Substitutions in a nanobody designed against an SRPBCC domain-containing protein

The target was an SRPBCC domain-containing protein from unclassified Halobacteriales, possibly a single domain of it.

Target sequence: MVALRLVGTPRRPRVTYISRRRRSAVTWHLRAETTVGASPSVVWSVLVDVESYPEWNPVLRVRGDLAEGERLWALLIDRDLPPTPFRPAVTRVDPGRELRWRTTFPLGTVTAEHSFRMEPAPEGTRFVQSEWFEGSLVDPVLRRLSGSVRRVFDRMNEAMAVRAPHLADADDTEG

Starting nanobody, numbered sequentially along the chain: EVQLVESGGGVVQPGGSLRLSCVASRITVSKNNMAWYRQTPGNQRDWLATINILGRTNYADSVKGRFTVSRDNAKNTVYLQMNSLRPEDTALYYCRDLNYGYWGQGTLVTVSS

A model of the two together, with the target as the first chain:
């Protein structure tokens, strides 16, 4: 039995789908986006300054080297989810455009690939978080947690939309 | 192409001080997150300090209170002031642009009695 389900976000467009094809391991895609009033290069600067996350990012802490092939220490800190340590491996670093990482949970039960994308927009940057999930336990886990996971993306996106324009204002006044 | 050139390394006695410099070309230090790392033989490079585009600084616990990162935007230069140096601070010290991942060549600091 294949179920087709559309799951939206409370504040921003989010597309979640369950694959109808038995050969595909991808069962969920969670997406959230916002417009940030700063250039892609400023948004990138905020994103990769992981040591400053405690100043602005309510949901995520990251330590390590953001270089392709490196593993990071990360902690998800959210009031709707248990504190969750994880060890993502960086899969792509494309400055000003995309940061990707992948986490495989124990026994291969869930694999999640996360993407942060920055696309130029008339008012600054369209900042997009996406995550693709694969694995034997993805469907039962995300049936219960997808709403909370979407809120985590939204909270980080909202925090980026506040943080990055302040840095852009500082850049504009420096000569 | 982007270049980061470190200088100021040398030999110093324990308890001494050194100031490292990192002169950047083809990037603007005030518009990029800039960091210092160090490496001992056989080990990975360790993060020490970052100065972000707002000028805010963060430090690794091992150097907090002893090292200070700063910059001079007019000279397009980042500094690392190292005080109360210890033998375990002996390492190659690298400047890095975190936004694009560029590294300098490194400058050697030796703390020995």
């Amino acid at each position: 039995m294949v179920a087709l389900r559309l799951v939206g976000t409370p504040r921003r467009p989010r597309v979640t789908y369950i694959s109808r094809r038995r050969r595909s391991a991808v069962t969920w895609h969670l997406r959230a986006e916002t417009t940030v009033g700063a250039s892609p290069s400023v948004v990138w600067s905020v994103l990769v300054d992981v040591e400053s996350y405690p100043e602005w990012n309510p949901v995520l802490r990251v330590r390590g080297d953001l270089a392709e092939g490196e593993r990071l220490w990360a902690l998800l800190i959210d009031r709707d989810l248990p504190p969750t340590p994880f060890r993502p491996a960086v899969t792509r670093v494309d400055p000003g455009r995309e940061l990707r990482w992948r986490t495989t949970f124990p026994l291969g039960t869930v694999t999640a690939e996360h993407s942060f994308r920055m696309e130029p927009a008339p008012e600054g940057t369209r900042f997009v978080q996406s995550e693709w999930f694969e694995g034997s336990l993805v469907d039962p886990v995300l049936r219960r947690l997808s709403g909370s996971v979407r809120r985590v993306f939204d909270r980080m996106n909202e925090a980026m939309a506040v943080r990055a324009p302040h840095l852009a204002d500082a850049d504009d006044t420096e000569g | 192409e982007v270049q980061l050139v470190e200088s100021g390394g040398g030999v110093v006695q324990p308890g001494g001080s050194l100031r490292l410099s990192c002169v950047a070309s083809r990037i603007t230090v005030s518009k990029n997150n800039m960091a210092w790392y160090r490496q001992t033989p056989g080990n990975q490079r360790d993060w020490l300090a970052t100065i972000n585009i707002l000028g805010r600084t963060n430090y690794a616990d091992s150097v907090k209170g002893r090292f200070t990162v700063s910059r001079d935007n007019a000279k397009n230069t980042v500094y690392l002031q190292m005080n109360s140096l210890r033998p375990e601070d002996t390492a190659l010290y690298y400047c890095r642009d975190l936004n694009y991942g560029y590294w300098g060549q490194g400058t050697l600091v030796t703390v020995s009695s």

All structures and binding effects described here were predicted by computation, and none is an experimental finding.

The variant combining Ile53 to Met and Arg96 to Leu was predicted to bind far worse than the starting design, which served as the first reference. In the reference, Ile53 of CDR2 lay against target Leu167, and Arg96 of CDR3 formed a salt bridge with target Asp65. The variant could not be placed reliably on the target. Leucine cannot pair with a carboxylate, which may have contributed, but the two effects were not separable.

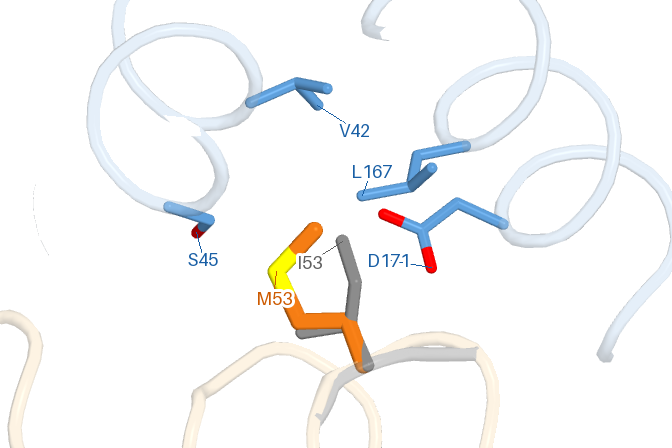
Ile53 to Met, laid onto the reference pose near target Ser45 and Leu167, with the old side chain in gray, the new one in orange and target residues in blue. Throughout, dashed lines are the polar contacts of just the one model drawn; a bond that most other predictions lack is treated as absent in the text.

The modeled complex suggested that Leu54 to Phe with Tyr100 to Asn tightened binding greatly. In CDR2, Leu54 had contacted target Leu167, whereas Phe54 reached both Val46 and Leu167, so the ring plausibly covered this hydrophobic patch more fully. In CDR3, Tyr100 had rested on target Pro95, which Asn100 only grazed. Binder Asn58 exchanged its packing on target Glu51 for a hydrogen bond to that residue's backbone, while binder Asn33 and Ile53 lost their packing on target Asp49 and Leu167, respectively. Neither substitution could be credited alone, and the pair became the reference.

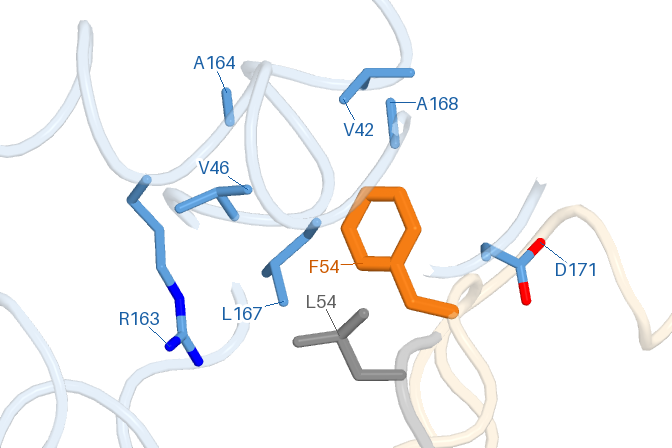
Leu54 to Phe, with target Val46, Ala164 and Leu167.

Predicted affinity was severely compromised by Phe54 to Arg with Asn58 to Arg, and the variant was not kept. No dependable binding mode emerged. The pair put a charge where Phe54 had covered target Val46 and Leu167, and a long side chain where Asn58 of CDR2 had bonded to the backbone of target Glu51. Either could have disturbed the fit.

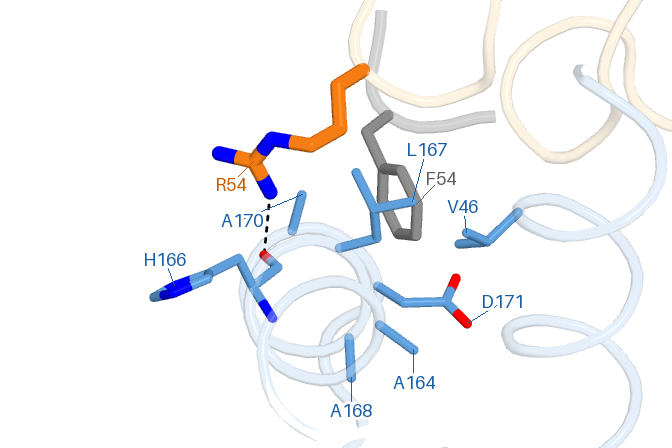
Phe54 to Arg, with target Val46, Leu167 and Asp171.

With Arg56 to Tyr and Asn58 to Asp in place, predicted binding was much weaker than for the reference, which was retained. Arg56 of CDR2 had occupied a mixed environment, forming a salt bridge with target Glu55 while lying close to the like charge of target Arg163. The variant's position on the target was uncertain. Asp58 would have brought a negative charge toward target Glu51, a possible source of repulsion, although its effect was not isolated.

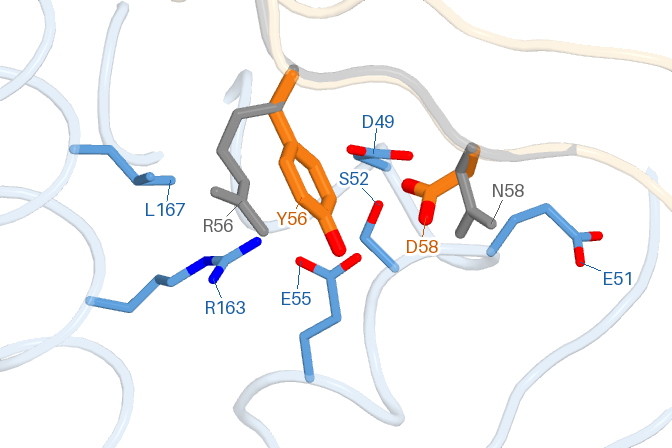
Arg56 to Tyr and Asn58 to Asp, laid onto the reference pose near target Glu51, Glu55 and Arg163.

When Arg56 to Phe and Arg96 to Asn were introduced, predicted binding was greatly weakened, and the reference stood. The two arginines had paired with target Glu55 and Asp65, respectively, and neither replacement was charged. With no credible complex to inspect, the loss could not be divided between the missing charges and the added ring.

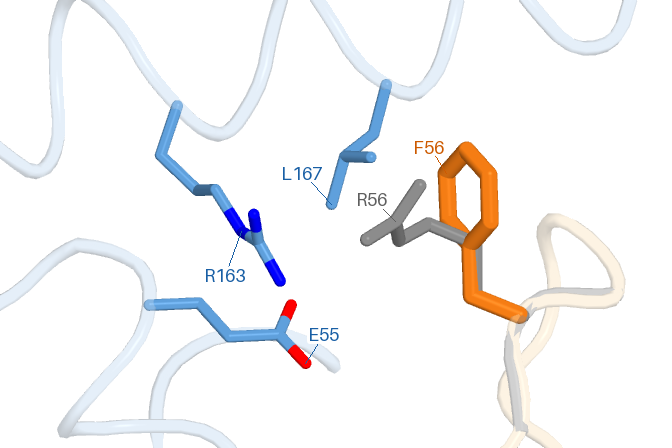
Arg56 to Phe, laid onto the reference pose near target Glu55 and Arg163.

Arg56 to Pro was evaluated alone, and its computed affinity was far worse. This variant also lacked a reliable placement and was dropped. Besides removing the salt bridge to target Glu55, proline restricts the backbone and has no amide hydrogen. It may therefore have distorted the CDR2 loop that presented Asn52, Phe54 and Asn58 to the target.

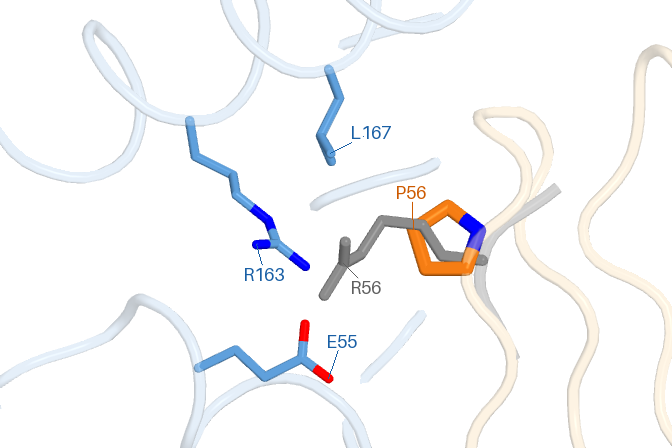
Arg56 to Pro, laid onto the reference pose near target Glu55 and Arg163.

The variant with Phe54 to Trp and Asn100 to Leu was predicted to bind worse and was not adopted. Trp54 contacted the same target residues as Phe54, Val46 and Leu167. Leu100 settled against target Pro95, which Asn100 had hardly reached, and binder Asn58 regained its packing on target Glu51. These contacts did not account for the decline, but they showed that more hydrophobic bulk was no guarantee of improvement.

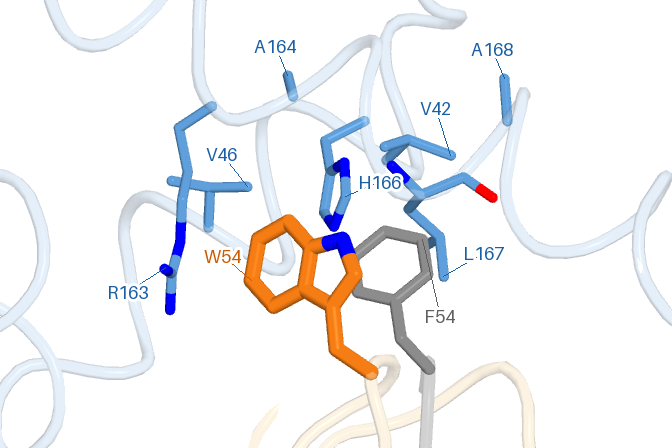
Phe54 to Trp, with target Val46, Arg163 and Leu167.

Modeling suggested that Arg56 to Tyr with Arg96 to Tyr loosened binding greatly, leaving the reference unchanged. Neutral rings replaced the side chains that had paired with target Glu55 and Asp65, and no trustworthy complex was obtained. Leucine, asparagine and tyrosine at binder position 96 had now each accompanied a large loss. This was consistent with a need for the Asp65 salt bridge, although a second substitution was present every time.

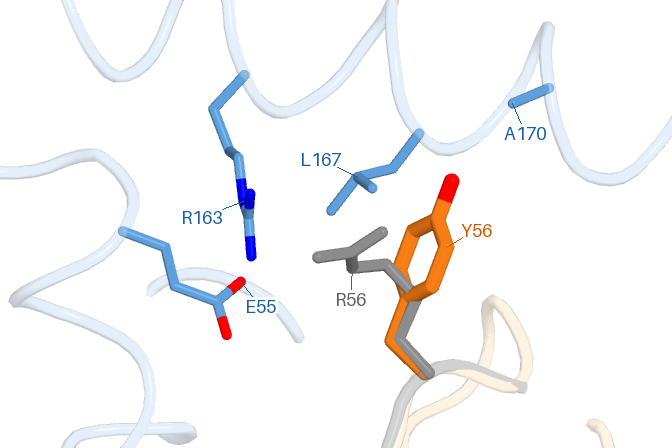
Arg56 to Tyr, laid onto the reference pose near target Glu55, Arg163 and Leu167.

For Arg56 to Phe with Asn58 to Asp, predicted affinity was severely compromised, and the variant was set aside. Its binding mode was unresolved. The reference contacts at stake were the salt bridge to target Glu55 and the hydrogen bond to the backbone of target Glu51. The result matched that of tyrosine with Asp58, suggesting that the ring's hydroxyl group was not the deciding factor.

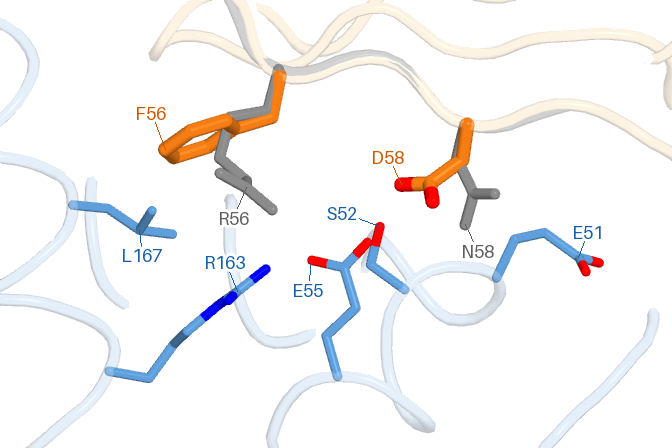
Arg56 to Phe and Asn58 to Asp, laid onto the reference pose near target Glu51, Ser52 and Glu55.

With Leu98 to Lys in place, predicted binding was stronger than for the reference. Leu98 of CDR3 had made only marginal contact with target Val48, whereas Lys98 formed a salt bridge with target Glu51. Binder Asn58 also shifted, giving up its bond to the Glu51 backbone to pack against that residue and hydrogen-bond to target Ser52. The gain probably came from replacing an underused hydrophobic side chain with a charge complementary to this acidic surface. The variant became the reference.

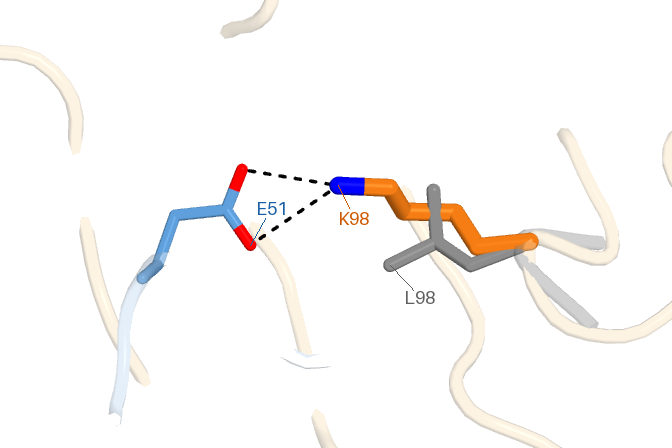
Leu98 to Lys, with target Glu51.

When Asn99 to Arg was introduced, predicted binding was greatly weakened, so Asn99 was kept. This CDR3 residue had lain against target Trp44, bonded to it through the backbone and formed a hydrogen bond with target Ser45. The variant could not be positioned with any certainty. The site apparently suited a compact polar side chain, and arginine was probably too long to preserve that arrangement.

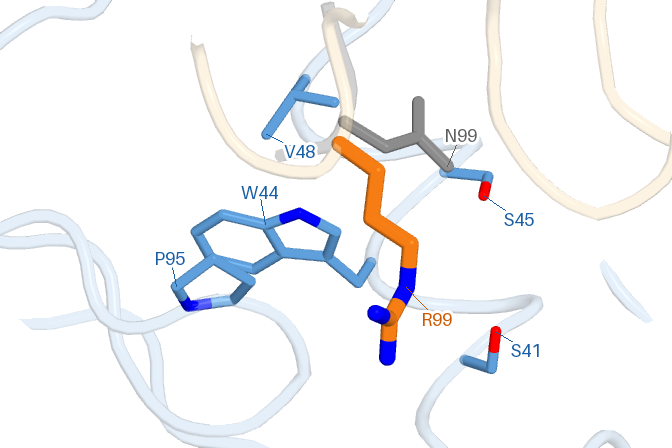
Asn99 to Arg, laid out with target Trp44, Ser45 and Val48.

Phe54 to Asp was evaluated alone, and its computed affinity was worse, so the reference stayed. Asp54 still contacted target Leu167 but no longer reached Val46. Binder Ile53 gained contact with Leu167, and binder Asn58 traded its packing on target Glu51 for a bond to that residue's backbone. A small, charged carboxylate was presumably a poorer cover for the hydrophobic patch than an aromatic ring.

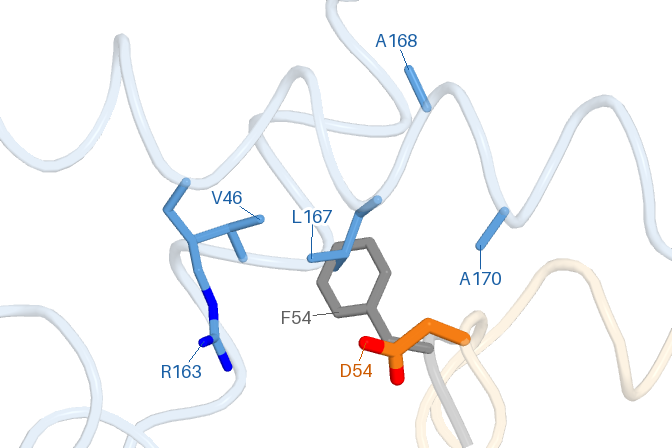
Phe54 to Asp, with target Val46, Arg163 and Leu167.

The variant with Ser30 to Ile and Phe54 to Tyr was predicted to bind about equally well and did not displace the reference. Position 30 in CDR1 made no persistent target contact with either side chain. Tyr54 kept the contact with target Leu167 but not that with Val46. Unless the substitutions offset each other, an aromatic ring against Leu167 appeared to matter more than reaching Val46.

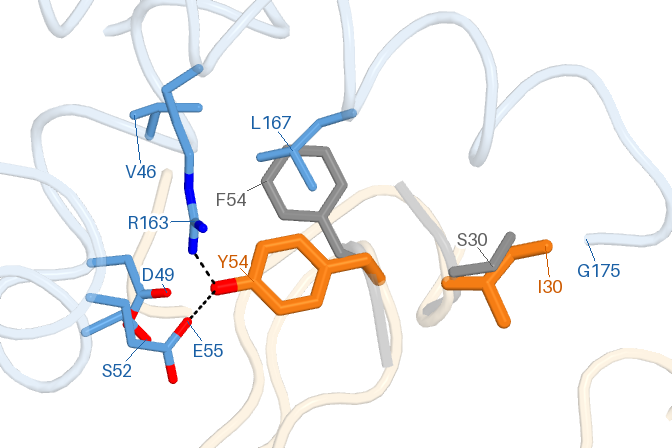
Ser30 to Ile and Phe54 to Tyr, with target Val46, Arg163 and Leu167.

Modeling suggested that Phe54 to Leu with Lys98 to Glu loosened binding greatly, and the pair was discarded. No reliable complex was found. Leucine removed the ring that had covered target Val46 and Leu167, while glutamate placed a like charge where Lys98 had paired with target Glu51. Because the starting design had formed a complex with Leu54, the charge reversal was the likelier cause, although it was not tested alone.

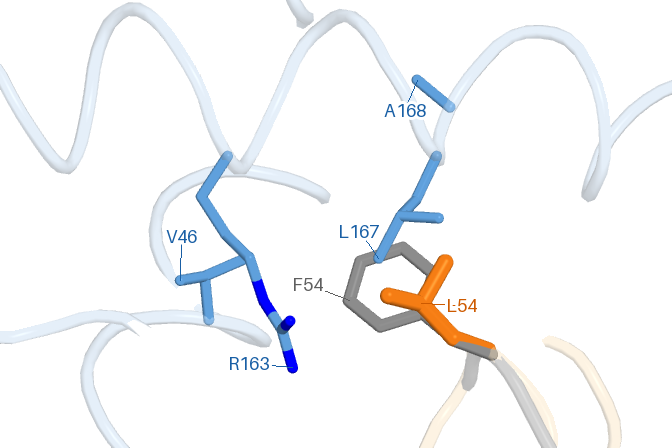
Phe54 to Leu, laid onto the reference pose near target Val46 and Leu167.

Predicted affinity was compromised by Thr50 to Asn, which was not carried forward. Thr50 of CDR2 had only brushed target Asp49 and Glu51, whereas Asn50 formed hydrogen bonds with both. The contacts therefore did not explain the outcome. One possibility was that the new bonds failed to repay the cost of removing water from these polar groups.

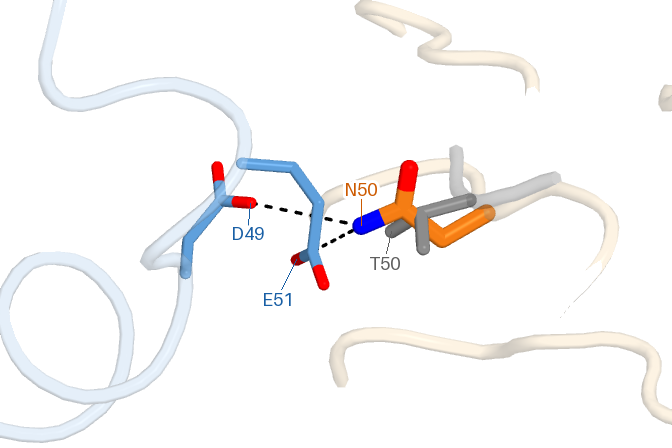
Thr50 to Asn, with target Asp49 and Glu51.

With Arg56 to Gly and Lys98 to Arg in place, predicted binding was stronger, and the variant became the reference. Arg98 preserved the salt bridge to target Glu51. Gly56 had no lasting target contact, so the salt bridge to target Glu55 was dispensable in this setting, and its absence alone was unlikely to explain the earlier losses. Glycine may have allowed a loop conformation that proline and aromatic residues did not, or arginine may have paired better with Glu51. The two contributions were not separated.

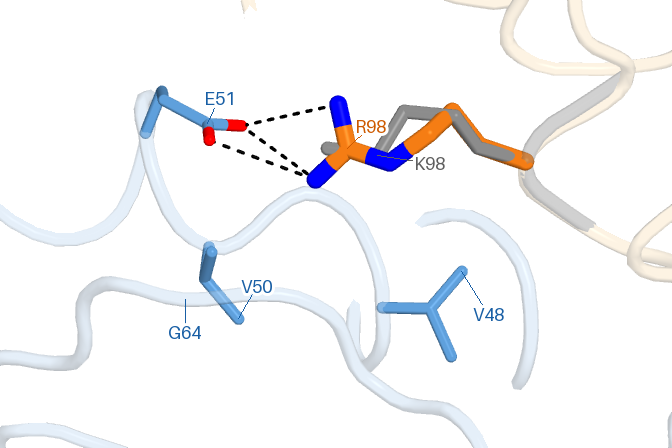
Lys98 to Arg, with target Val48 and Glu51.

This variant was the best design overall. It differed from the start by Leu54 to Phe, Arg56 to Gly, Leu98 to Arg and Tyr100 to Asn, had a confidently modeled interface, and was predicted to bind far better.

Final sequence: EVQLVESGGGVVQPGGSLRLSCVASRITVSKNNMAWYRQTPGNQRDWLATINIFGGTNYADSVKGRFTVSRDNAKNTVYLQMNSLRPEDTALYYCRDRNNGYWGQGTLVTVSS

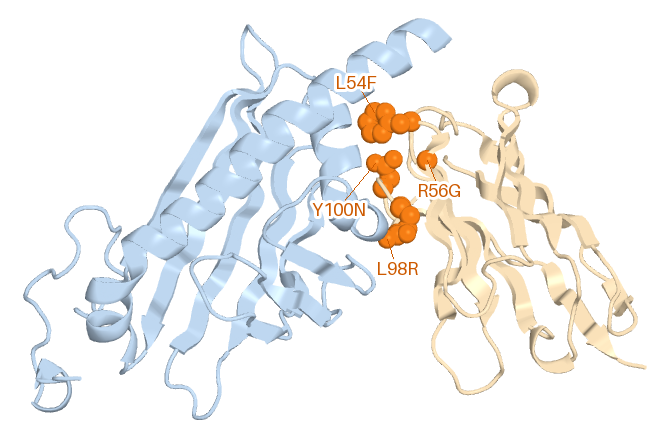
The final complex, with the target in pale blue, the binder in pale orange and the side chains that differ from the start as orange spheres.

Overall, the predictions favored a binder that combined aromatic, positively charged and compact polar side chains. Binder position 54 was best served by phenylalanine, or comparably tyrosine, against the helical surface at target Leu167. Lysine or arginine suited binder position 98 opposite target Glu51, and the best designs kept Arg96 paired with Asp65 in a target loop. Binder Asn99 fitted against target Trp44 and Ser45, and binder Asn58 against target Glu51 and Ser52. Further contacts came from binder Asn33 and Ile53 at target Ser45, framework Trp47 at target Glu51 and binder Asn52 at target Asp49, although none was tested individually. Binder position 56 could be glycine, and position 100 needed no close contact with target Pro95.

The predictions disfavored Asn50, Asp54, Pro56 and Arg99 in the binder, each tested alone. On the weaker evidence of paired substitutions, they also argued against aromatic residues at position 56, charged residues at 58, a neutral residue at 96 and an acid at 98.